# Designing a nanobody against a Methylobacterium DUF6894 protein

The target is a DUF6894 domain-containing protein from Methylobacterium, and the sequence here may be just one domain of it. Its site combines strand residues, a long loop and one face of a helix.

Target sequence: MPRYFFDTNDGLDFRDHIGCEFRDQAALRRGALKAITGLLAAGSEKCDSYSVVLQVRDEQDETIFVIRSVCQIDIQDKF

Starting nanobody (VHH): QVQLVESGGGLVQPGRSLRLSCAASGYPLRLISTAWYRQAPGKQRELVASISQFDQINYADSVKGRFTISRDNGKNTVYLQMNSLKPEDTAVYYCNVGGYSYWGQGTQVTVSS

Computed backbone of the complex, before any changes:
Amino acid sequence: MPRYFFDTNDGLDFRDHIGCEFRDQAALRRGALKAITGLLAAGSEKCDSYSVVLQVRDEQDETIFVIRSVCQIDIQDKF
Amino acid sequence: QVQLVESGGGLVQPGRSLRLSCAASGYPLRLISTAWYRQAPGKQRELVASISQFDQINYADSVKGRFTISRDNGKNTVYLQMNSLKPEDTAVYYCNVGGYSYWGQGTQVTVSS
Repeated sequence: MPRYFFDTNDGLDFRDHIGCEFRDQAALRRGALKAITGLLAAGSEKCDSYSVVLQVRDEQDETIFVIRSVCQIDIQDKF
Repeated sequence: QVQLVESGGGLVQPGRSLRLSCAASGYPLRLISTAWYRQAPGKQRELVASISQFDQINYADSVKGRFTISRDNGKNTVYLQMNSLKPEDTAVYYCNVGGYSYWGQGTQVTVSS
């Protein structure tokens, strides 16, 4: 199966040299979305505004796509 | 900042077992890949085993069937169970998080009679 590398910046910069295998593009997209969602959830536990960037590279070190995400929590007065 | 602390190395006879631990602080290991590398004197550092945030596991051919990587997300710790140790397994073992981004100080494993 093809191998892909998930570089992330959530305030810390990680360059992935291990990678993960995905059967097809749909599986890759689901994996990337799951990864960035997990990062947003963990970071947003302590911050009302949190951003994460995830870059997916292939085995030729070429970027396939980038996901940029932000979580914003707006607290209402009575909460 | 991410900090990694390896432990569990030592001197053992061939055929014996050791369990290495890598305790992480400053980042949850369930969200990123972790790997064990080793470096013998005069040799290049080599990948031994890896576990991804998707629980995909890979081993170097030289350790397949003898070594097992696992992760305990509650303790934020990755383990390397090393069975049937051989003199060729003698090396400093390093824990790595996020590819080449963060490394531990290493733990020495020596297998000799």

All structures and outcomes here are computed, with each edit's effect judged from a modelled interface and never measured. Numbering runs sequentially along each chain and follows no antibody scheme. Residues belong to the binder unless marked as the target's. Each variant is made from, and compared with, the working design, meaning the best one so far.

## Around CDR2 and CDR1

Problem: What does Q53A/F54I do in CDR2?

Solution: Predicted affinity falls sharply. Phe54 lies against target Phe6, Cys20, Phe22, Gly31 and Lys34, and Ile54 keeps all but Phe6. Ala53 also gives up glutamine's faint contact with target Phe6, while Tyr27 gains target Leu39. A flat ring may suit this partly aromatic patch better than a branched chain, though either edit could be responsible.

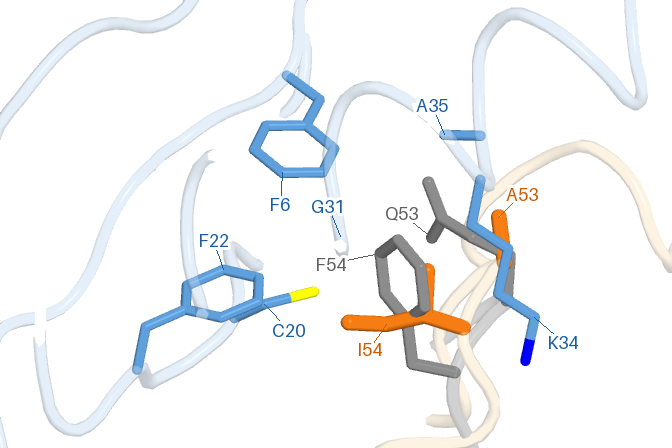
Q53A/F54I near target Phe6, Cys20 and Phe22, with old side chains gray, new ones orange and target residues blue. Throughout, dashed lines are the polar contacts of just the one model drawn; the text goes by what most predictions agree on, which may be fewer bonds.

Problem: How does S52W, also in CDR2, fare?

Solution: It ranks far worse. Ser52 only grazes target Cys20, whereas Trp52 touches target Phe6, Asp16, Ile18, Gly19, Cys20 and Phe22, with hydrogen bonds to Asp16 and the Gly19 backbone. Meanwhile Phe54 trades target Cys20 for Ala35. The bulky ring may crowd its neighbor, so added contacts need not mean a better fit.

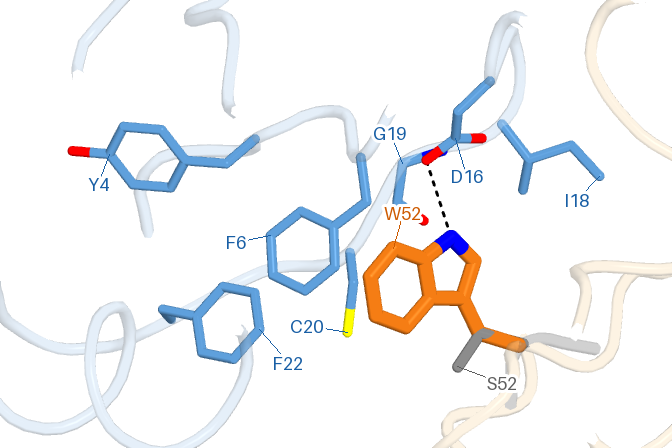
S52W beside target Phe6, Asp16, Ile18, Gly19 and Cys20.

Problem: What follows from I32Y/Q53M, spanning CDR1 and CDR2?

Solution: The variant comes out behind in the prediction. Tyr32 keeps isoleucine's contact with target Phe14 and adds Leu39, and Met53 settles against target Phe6. However, Tyr27 stops packing against target Asp10, and Asn58 loses its hydrogen bond to target Arg3. These more distant losses may outweigh the local gains.

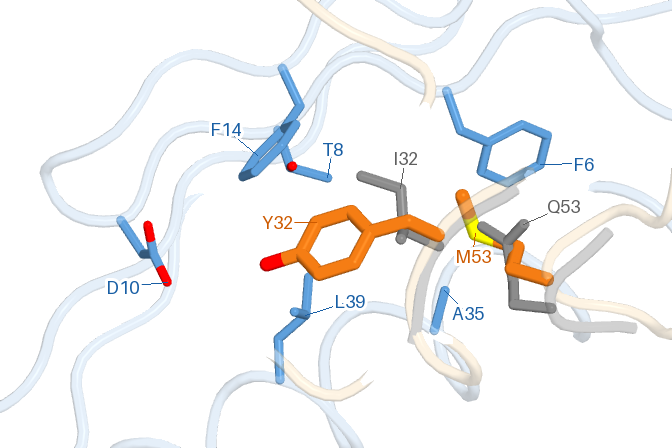
I32Y/Q53M with target Phe6, Phe14 and Leu39.

Problem: What happens to predicted binding with Y27F/F54L, in CDR1 and CDR2?

Solution: It diminishes greatly. Tyr27 hydrogen-bonds to target Asp10 and rests against Asp10, Leu12 and Phe14. Lacking the hydroxyl, Phe27 retains only target Phe14. Leu54 touches the same residues as Phe54, so the contacts point toward position 27, although the two edits are not separated.

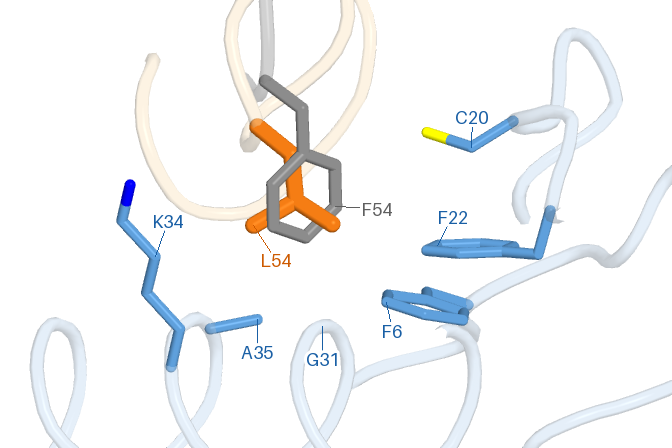
F54L among target Phe6, Cys20, Phe22, Gly31 and Lys34.

## The helical face and the rim

Problem: How does L31W/G98L, in CDR1 and CDR3, compare?

Solution: It comes out ahead in the prediction and becomes the working design. Leu31 reaches target Gly38 and Leu39, and Trp31 extends this to Lys34 and Ala35. Small alanine and glycine residues plausibly leave room for a broad ring to lie on the helix. Gly98 only brushes target Phe14 and Arg15, while Leu98 packs against target His17 and Ile18.

Tyr27 and Pro28 also gain target Leu39, and Arg30 comes near target Lys34. Three links disappear: Ser50 to target Ile18, Asn58 to target Arg3 and Tyr102 to target Phe14. The credit belongs to the pair of edits.

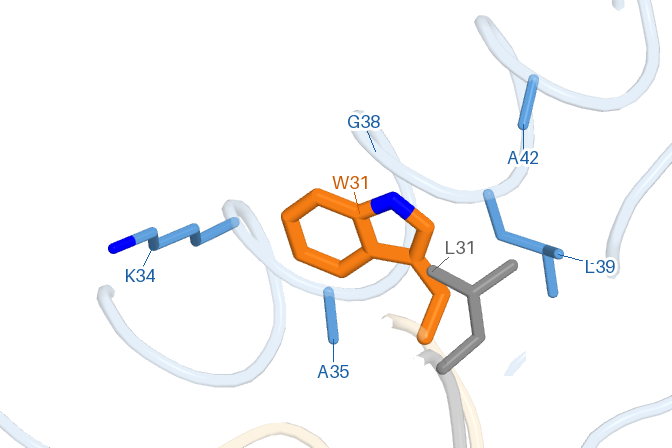
L31W against target Lys34, Ala35, Gly38 and Leu39.

Problem: What is the effect of W31N/F54L, in CDR1 and CDR2?

Solution: The pair is predicted to be strongly deleterious. It removes both rings that meet the target helix: Trp31 on target Lys34, Ala35, Gly38 and Leu39, and Phe54 on target Gly31, Ala35 and the neighboring Phe6, Cys20 and Phe22. The variant's placement is too uncertain to assign new contacts, but small, polar asparagine seems a poor replacement for so much nonpolar surface.

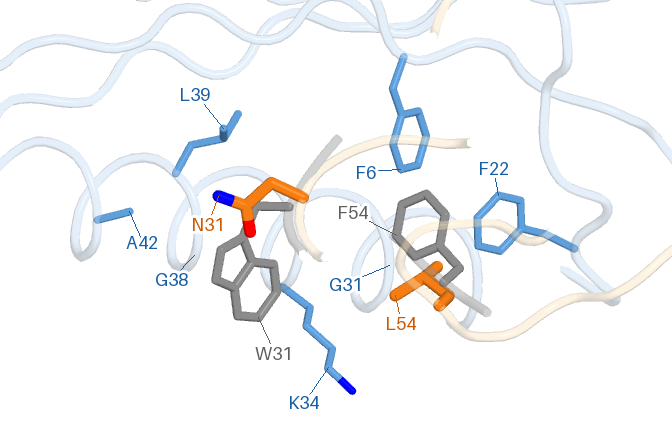
W31N/F54L with target Phe6, Phe22, Gly31, Lys34, Gly38 and Leu39.

Problem: What does a negative charge in CDR2, N58D, bring?

Solution: Predicted affinity falls. Asn58 now only skims target Arg3, Ile18 and Gly19. Asp58 forms a salt bridge with target Arg3, but Leu98 loses target His17. A salt bridge at the rim, where water competes for both charges, may be worth less than that packing.

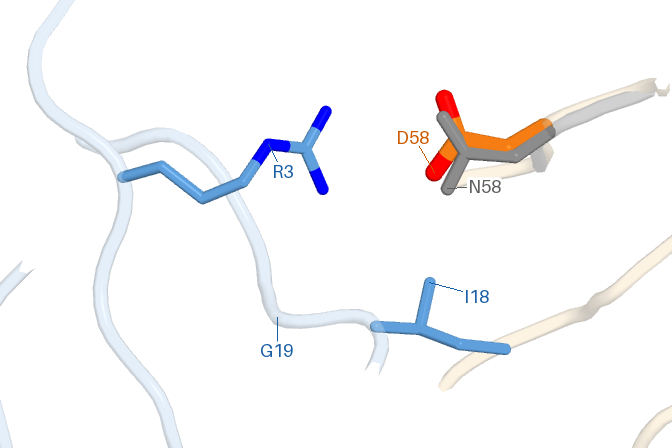
N58D near target Arg3, Ile18 and Gly19.

Problem: How does CDR3 respond to G99A/S101D?

Solution: The variant ranks worse. Gly99 makes a backbone-to-backbone hydrogen bond with target Arg15, which Ala99 lacks, and neither residue at 101 has a lasting contact. Ser50 regains target Ile18, but Pro28, Leu98 and Tyr100 lose target Leu39, His17 and Phe14, respectively. Glycine may permit a backbone shape that the loop needs, though the added charge could also matter.

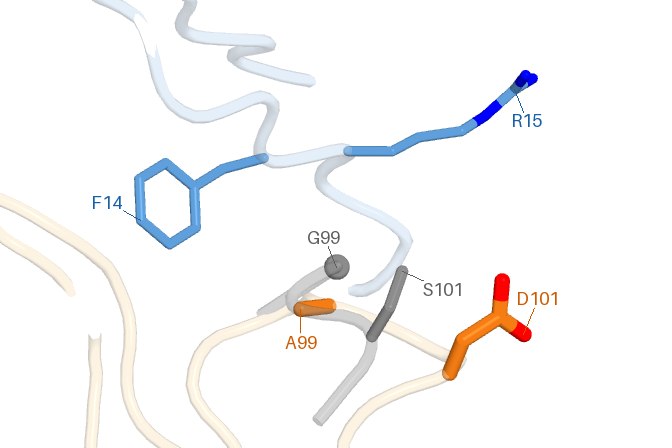
G99A/S101D near target Phe14 and Arg15.

Problem: Where does W31R/F54L, in CDR1 and CDR2, rank?

Solution: It ranks far below the working design. The packing of both rings on the target helix is given up, and the model finds no reliable binding position. Arginine is long but charged, and might be repelled by target Lys34. Because F54L accompanies both Arg31 and Asn31, neither can be judged alone.

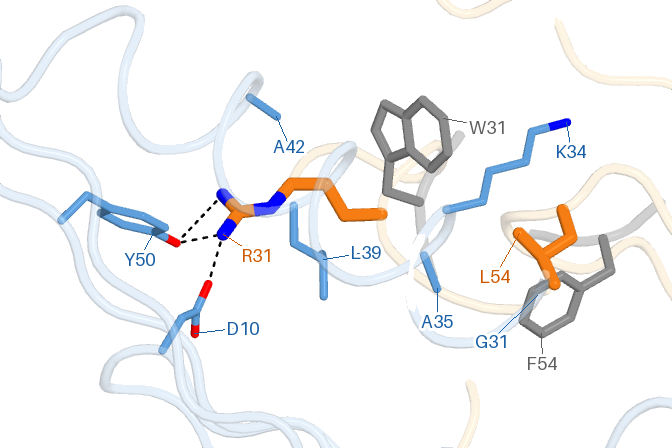
W31R/F54L with target Gly31, Lys34, Ala35 and Leu39.

Problem: What does R30G do in CDR1?

Solution: It is predicted to diminish binding. Arg30 sits near the like charge of target Lys34, and Gly30 makes no consistent contact. Despite removing that possible repulsion, the edit costs the packing of Leu98 on target His17 and a hydrogen bond from framework Tyr37 to the same histidine. Glycine may loosen CDR1 and shift the binder, but the local contacts do not explain the result.

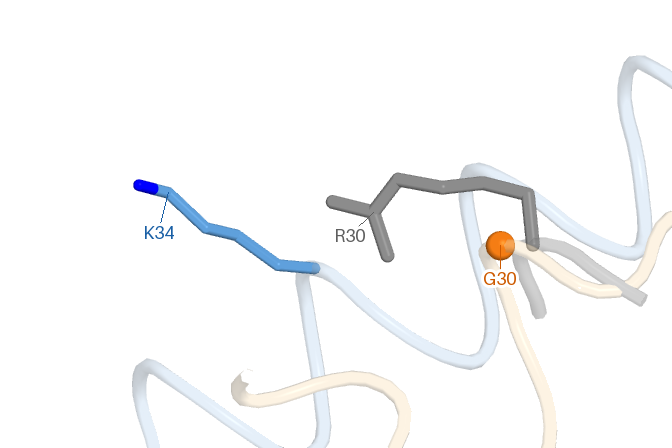
R30G beside target Lys34.

Problem: What about an aromatic residue in CDR2, N58F?

Solution: The edit is predicted to be neutral, so Asn58 stays. Asparagine's light contacts with target Arg3, Ile18 and Gly19 give way to a glancing one with Ile18. The ring apparently finds little to cover, and this position seems to tolerate bulk better than negative charge.

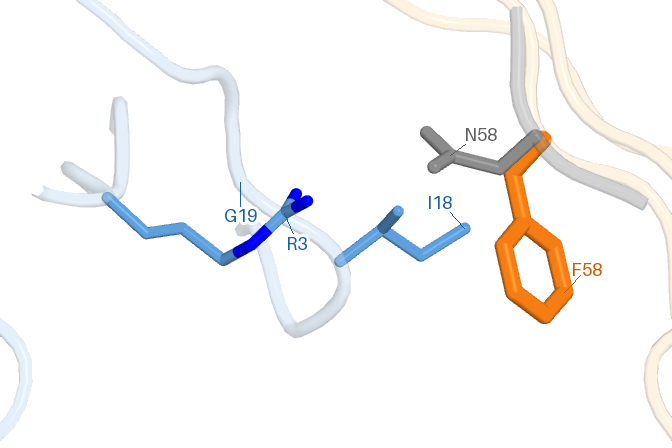
N58F near target Arg3, Ile18 and Gly19.

## Between the target's long loop and helix

Problem: How does W31L/L98D, in CDR1 and CDR3, perform?

Solution: It comes out behind in the prediction. Leu31 covers only target Gly38 and Leu39. Asp98 keeps leucine's contact with target Ile18 and hydrogen-bonds to the target His17 backbone, but sits against the similarly charged target Asp16. Phe54 gains target Lys34 as Arg30 moves away from it, while Pro28 loses target Leu39 and Tyr37 its bond to target His17. Reduced helix coverage and charge repulsion may both contribute.

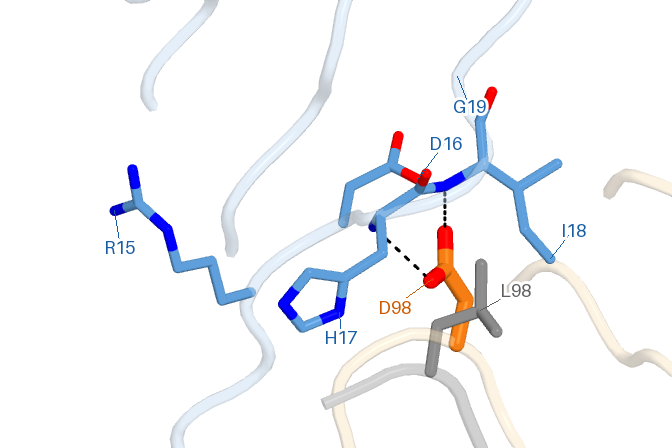
L98D beside target Asp16, His17 and Ile18.

Problem: What results from W31L/I32H, both in CDR1?

Solution: Predicted affinity drops steeply. Leu31 again misses target Lys34 and Ala35, and His32 exchanges isoleucine's contact with target Phe14 for Thr8 and Leu39. Val2 also loses target Phe14, and Tyr27 stops packing against target Asp10 and Leu39. Both variants with a ring at 32 disturb Tyr27, hinting that an aliphatic side chain fits better, though neither tests this alone.

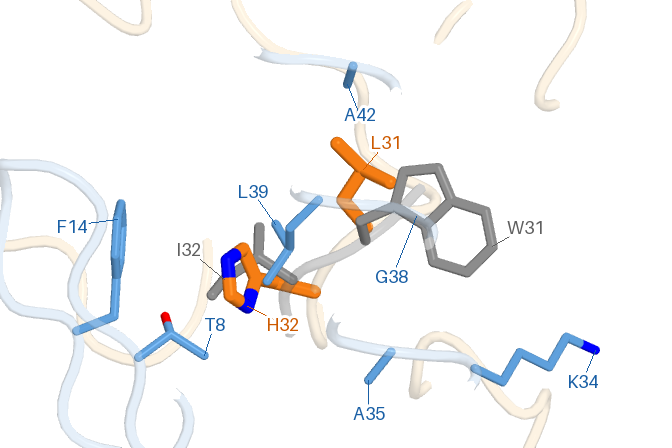
W31L/I32H with target Thr8, Phe14, Lys34, Ala35 and Leu39.

Problem: What does one extra carbon in CDR3, V97I, do?

Solution: It is predicted to boost binding, and Ile97 joins the working design. Valine and isoleucine both rest on target Phe14, and the only other difference is that Val2 leaves that ring. The longer side chain may fit more snugly, although no new contact accounts for the gain.

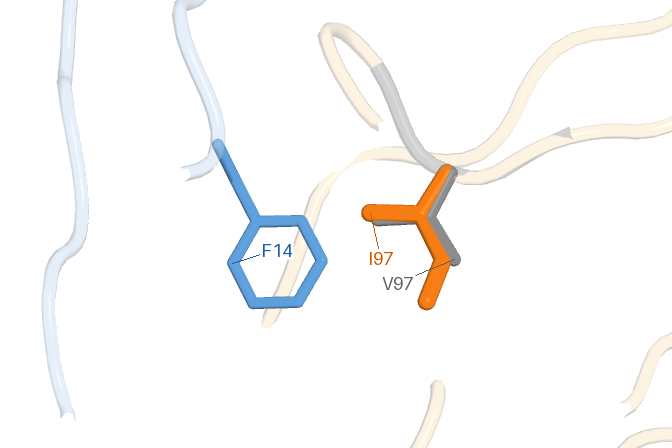
V97I against target Phe14.

Problem: How does S33H, in CDR1, compare?

Solution: It ranks better and is carried forward. Ser33 has no persistent contact, whereas His33 reaches target Ile18, and neighboring Ile32 gains target Thr8. The imidazole ring probably fills space that serine leaves empty, covering a nonpolar side chain while keeping polar edges.

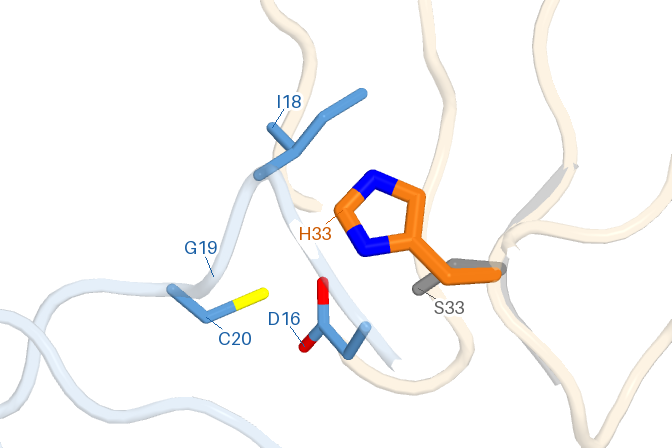
S33H near target Asp16, Ile18, Gly19 and Cys20.

Problem: What is the outcome of Y27D, in CDR1?

Solution: The variant comes out far behind in the prediction. Tyr27 hydrogen-bonds to target Asp10 and packs against it, Leu12, Phe14 and Leu39. With Asp27, no dependable arrangement of the complex emerges. Aspartate lacks the ring and would probably repel target Asp10. Together with the Phe27 variant, this suggests that both ring and hydroxyl matter.

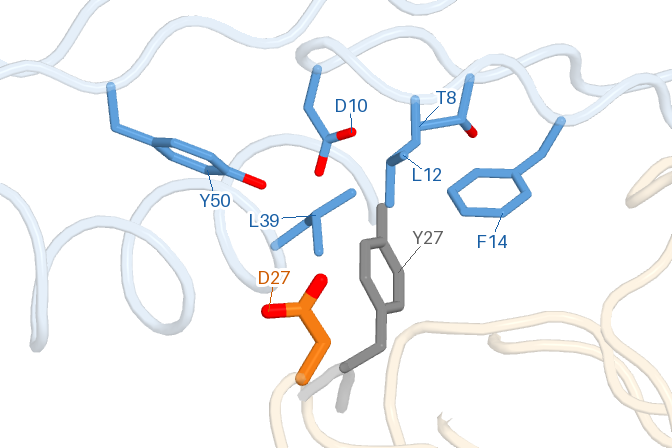
Y27D laid onto the earlier design's pose, with target Asp10, Leu12, Phe14 and Leu39.

Problem: What does A35L, at the end of CDR1, change?

Solution: It is predicted to be deleterious. Ala35 hardly reaches target Ile18, and Leu35 packs against it. However, framework Leu47 loses target Ile18, Ile32 loses target Thr8, and the backbone bond from Gly99 to target Arg15 breaks. Leucine may be wedging into a space that is already well filled.

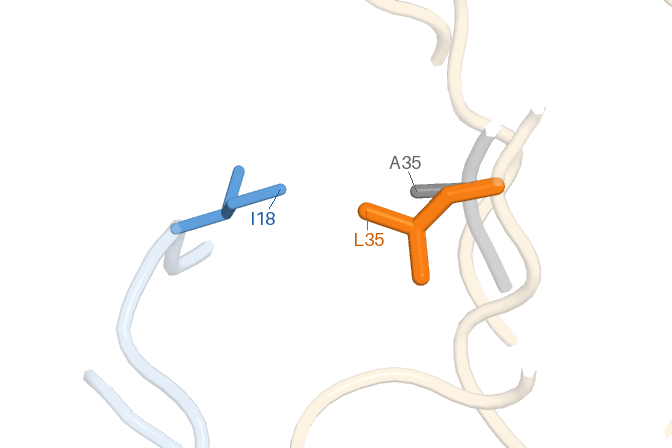
A35L beside target Ile18.

Problem: How does W31L/I97V, restoring starting residues in CDR1 and CDR3, fare?

Solution: It ranks worse, and the working design stands. Val97 still touches target Phe14, but Leu31 gives up target Lys34 and Ala35. Pro28 loses target Leu39 and Ala42, and Arg30 moves away from target Lys34. The thinner helix coverage argues for tryptophan, although undoing the favorable V97I could itself explain the decline.

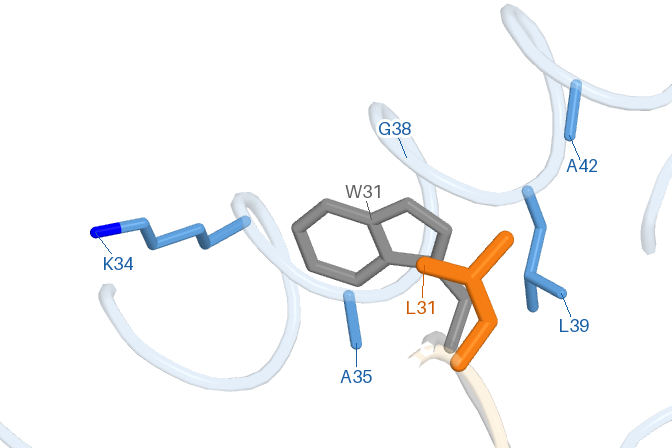
W31L against target Lys34, Ala35, Gly38, Leu39 and Ala42.

## The resulting complex

The best design carries L31W/S33H/V97I/G98L. It ranks far better than the start, and its interface is predicted with confidence.

Final sequence: QVQLVESGGGLVQPGRSLRLSCAASGYPLRWIHTAWYRQAPGKQRELVASISQFDQINYADSVKGRFTISRDNGKNTVYLQMNSLKPEDTAVYYCNILGYSYWGQGTQVTVSS

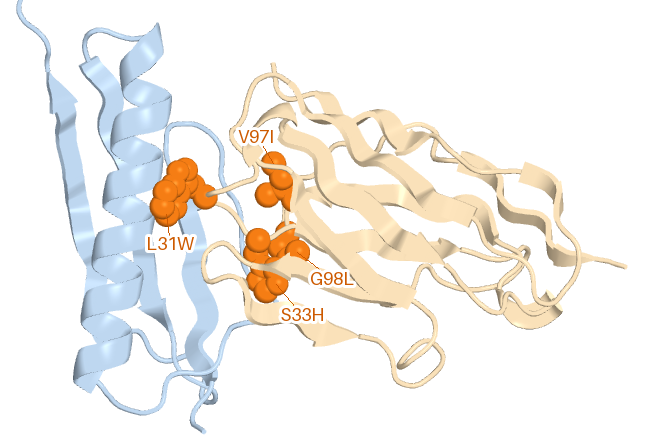
The whole final complex, with the target pale blue, the binder pale orange and side chains that differ from the start as orange spheres.

## What this target wants

The predictions favor aromatic residues at three positions. Tyr27 supplies a hydrogen bond to target Asp10 and a ring for target Leu12, Phe14 and Leu39. Trp31 covers the target helix from Lys34 to Leu39, and Phe54 occupies the patch around target Phe6, Cys20 and Phe22. The case for Trp31 and Phe54 rests on combined edits.

Along the target's long loop, they favor moderately sized, mostly nonpolar side chains: Ile32 and Ile97 on target Phe14, and His33 and Leu98 on target Ile18. Gly99 and Gln56 add hydrogen bonds to the backbones of target Arg15 and Glu21, respectively, and Tyr37 bonds to target His17.

The predictions discourage extra bulk at 35 and 52, glycine at 30, and aspartate at 27, 58 and probably 98. A new contact, even a salt bridge, often accompanies a worse prediction when existing packing is lost, so each edit is best judged across the whole interface.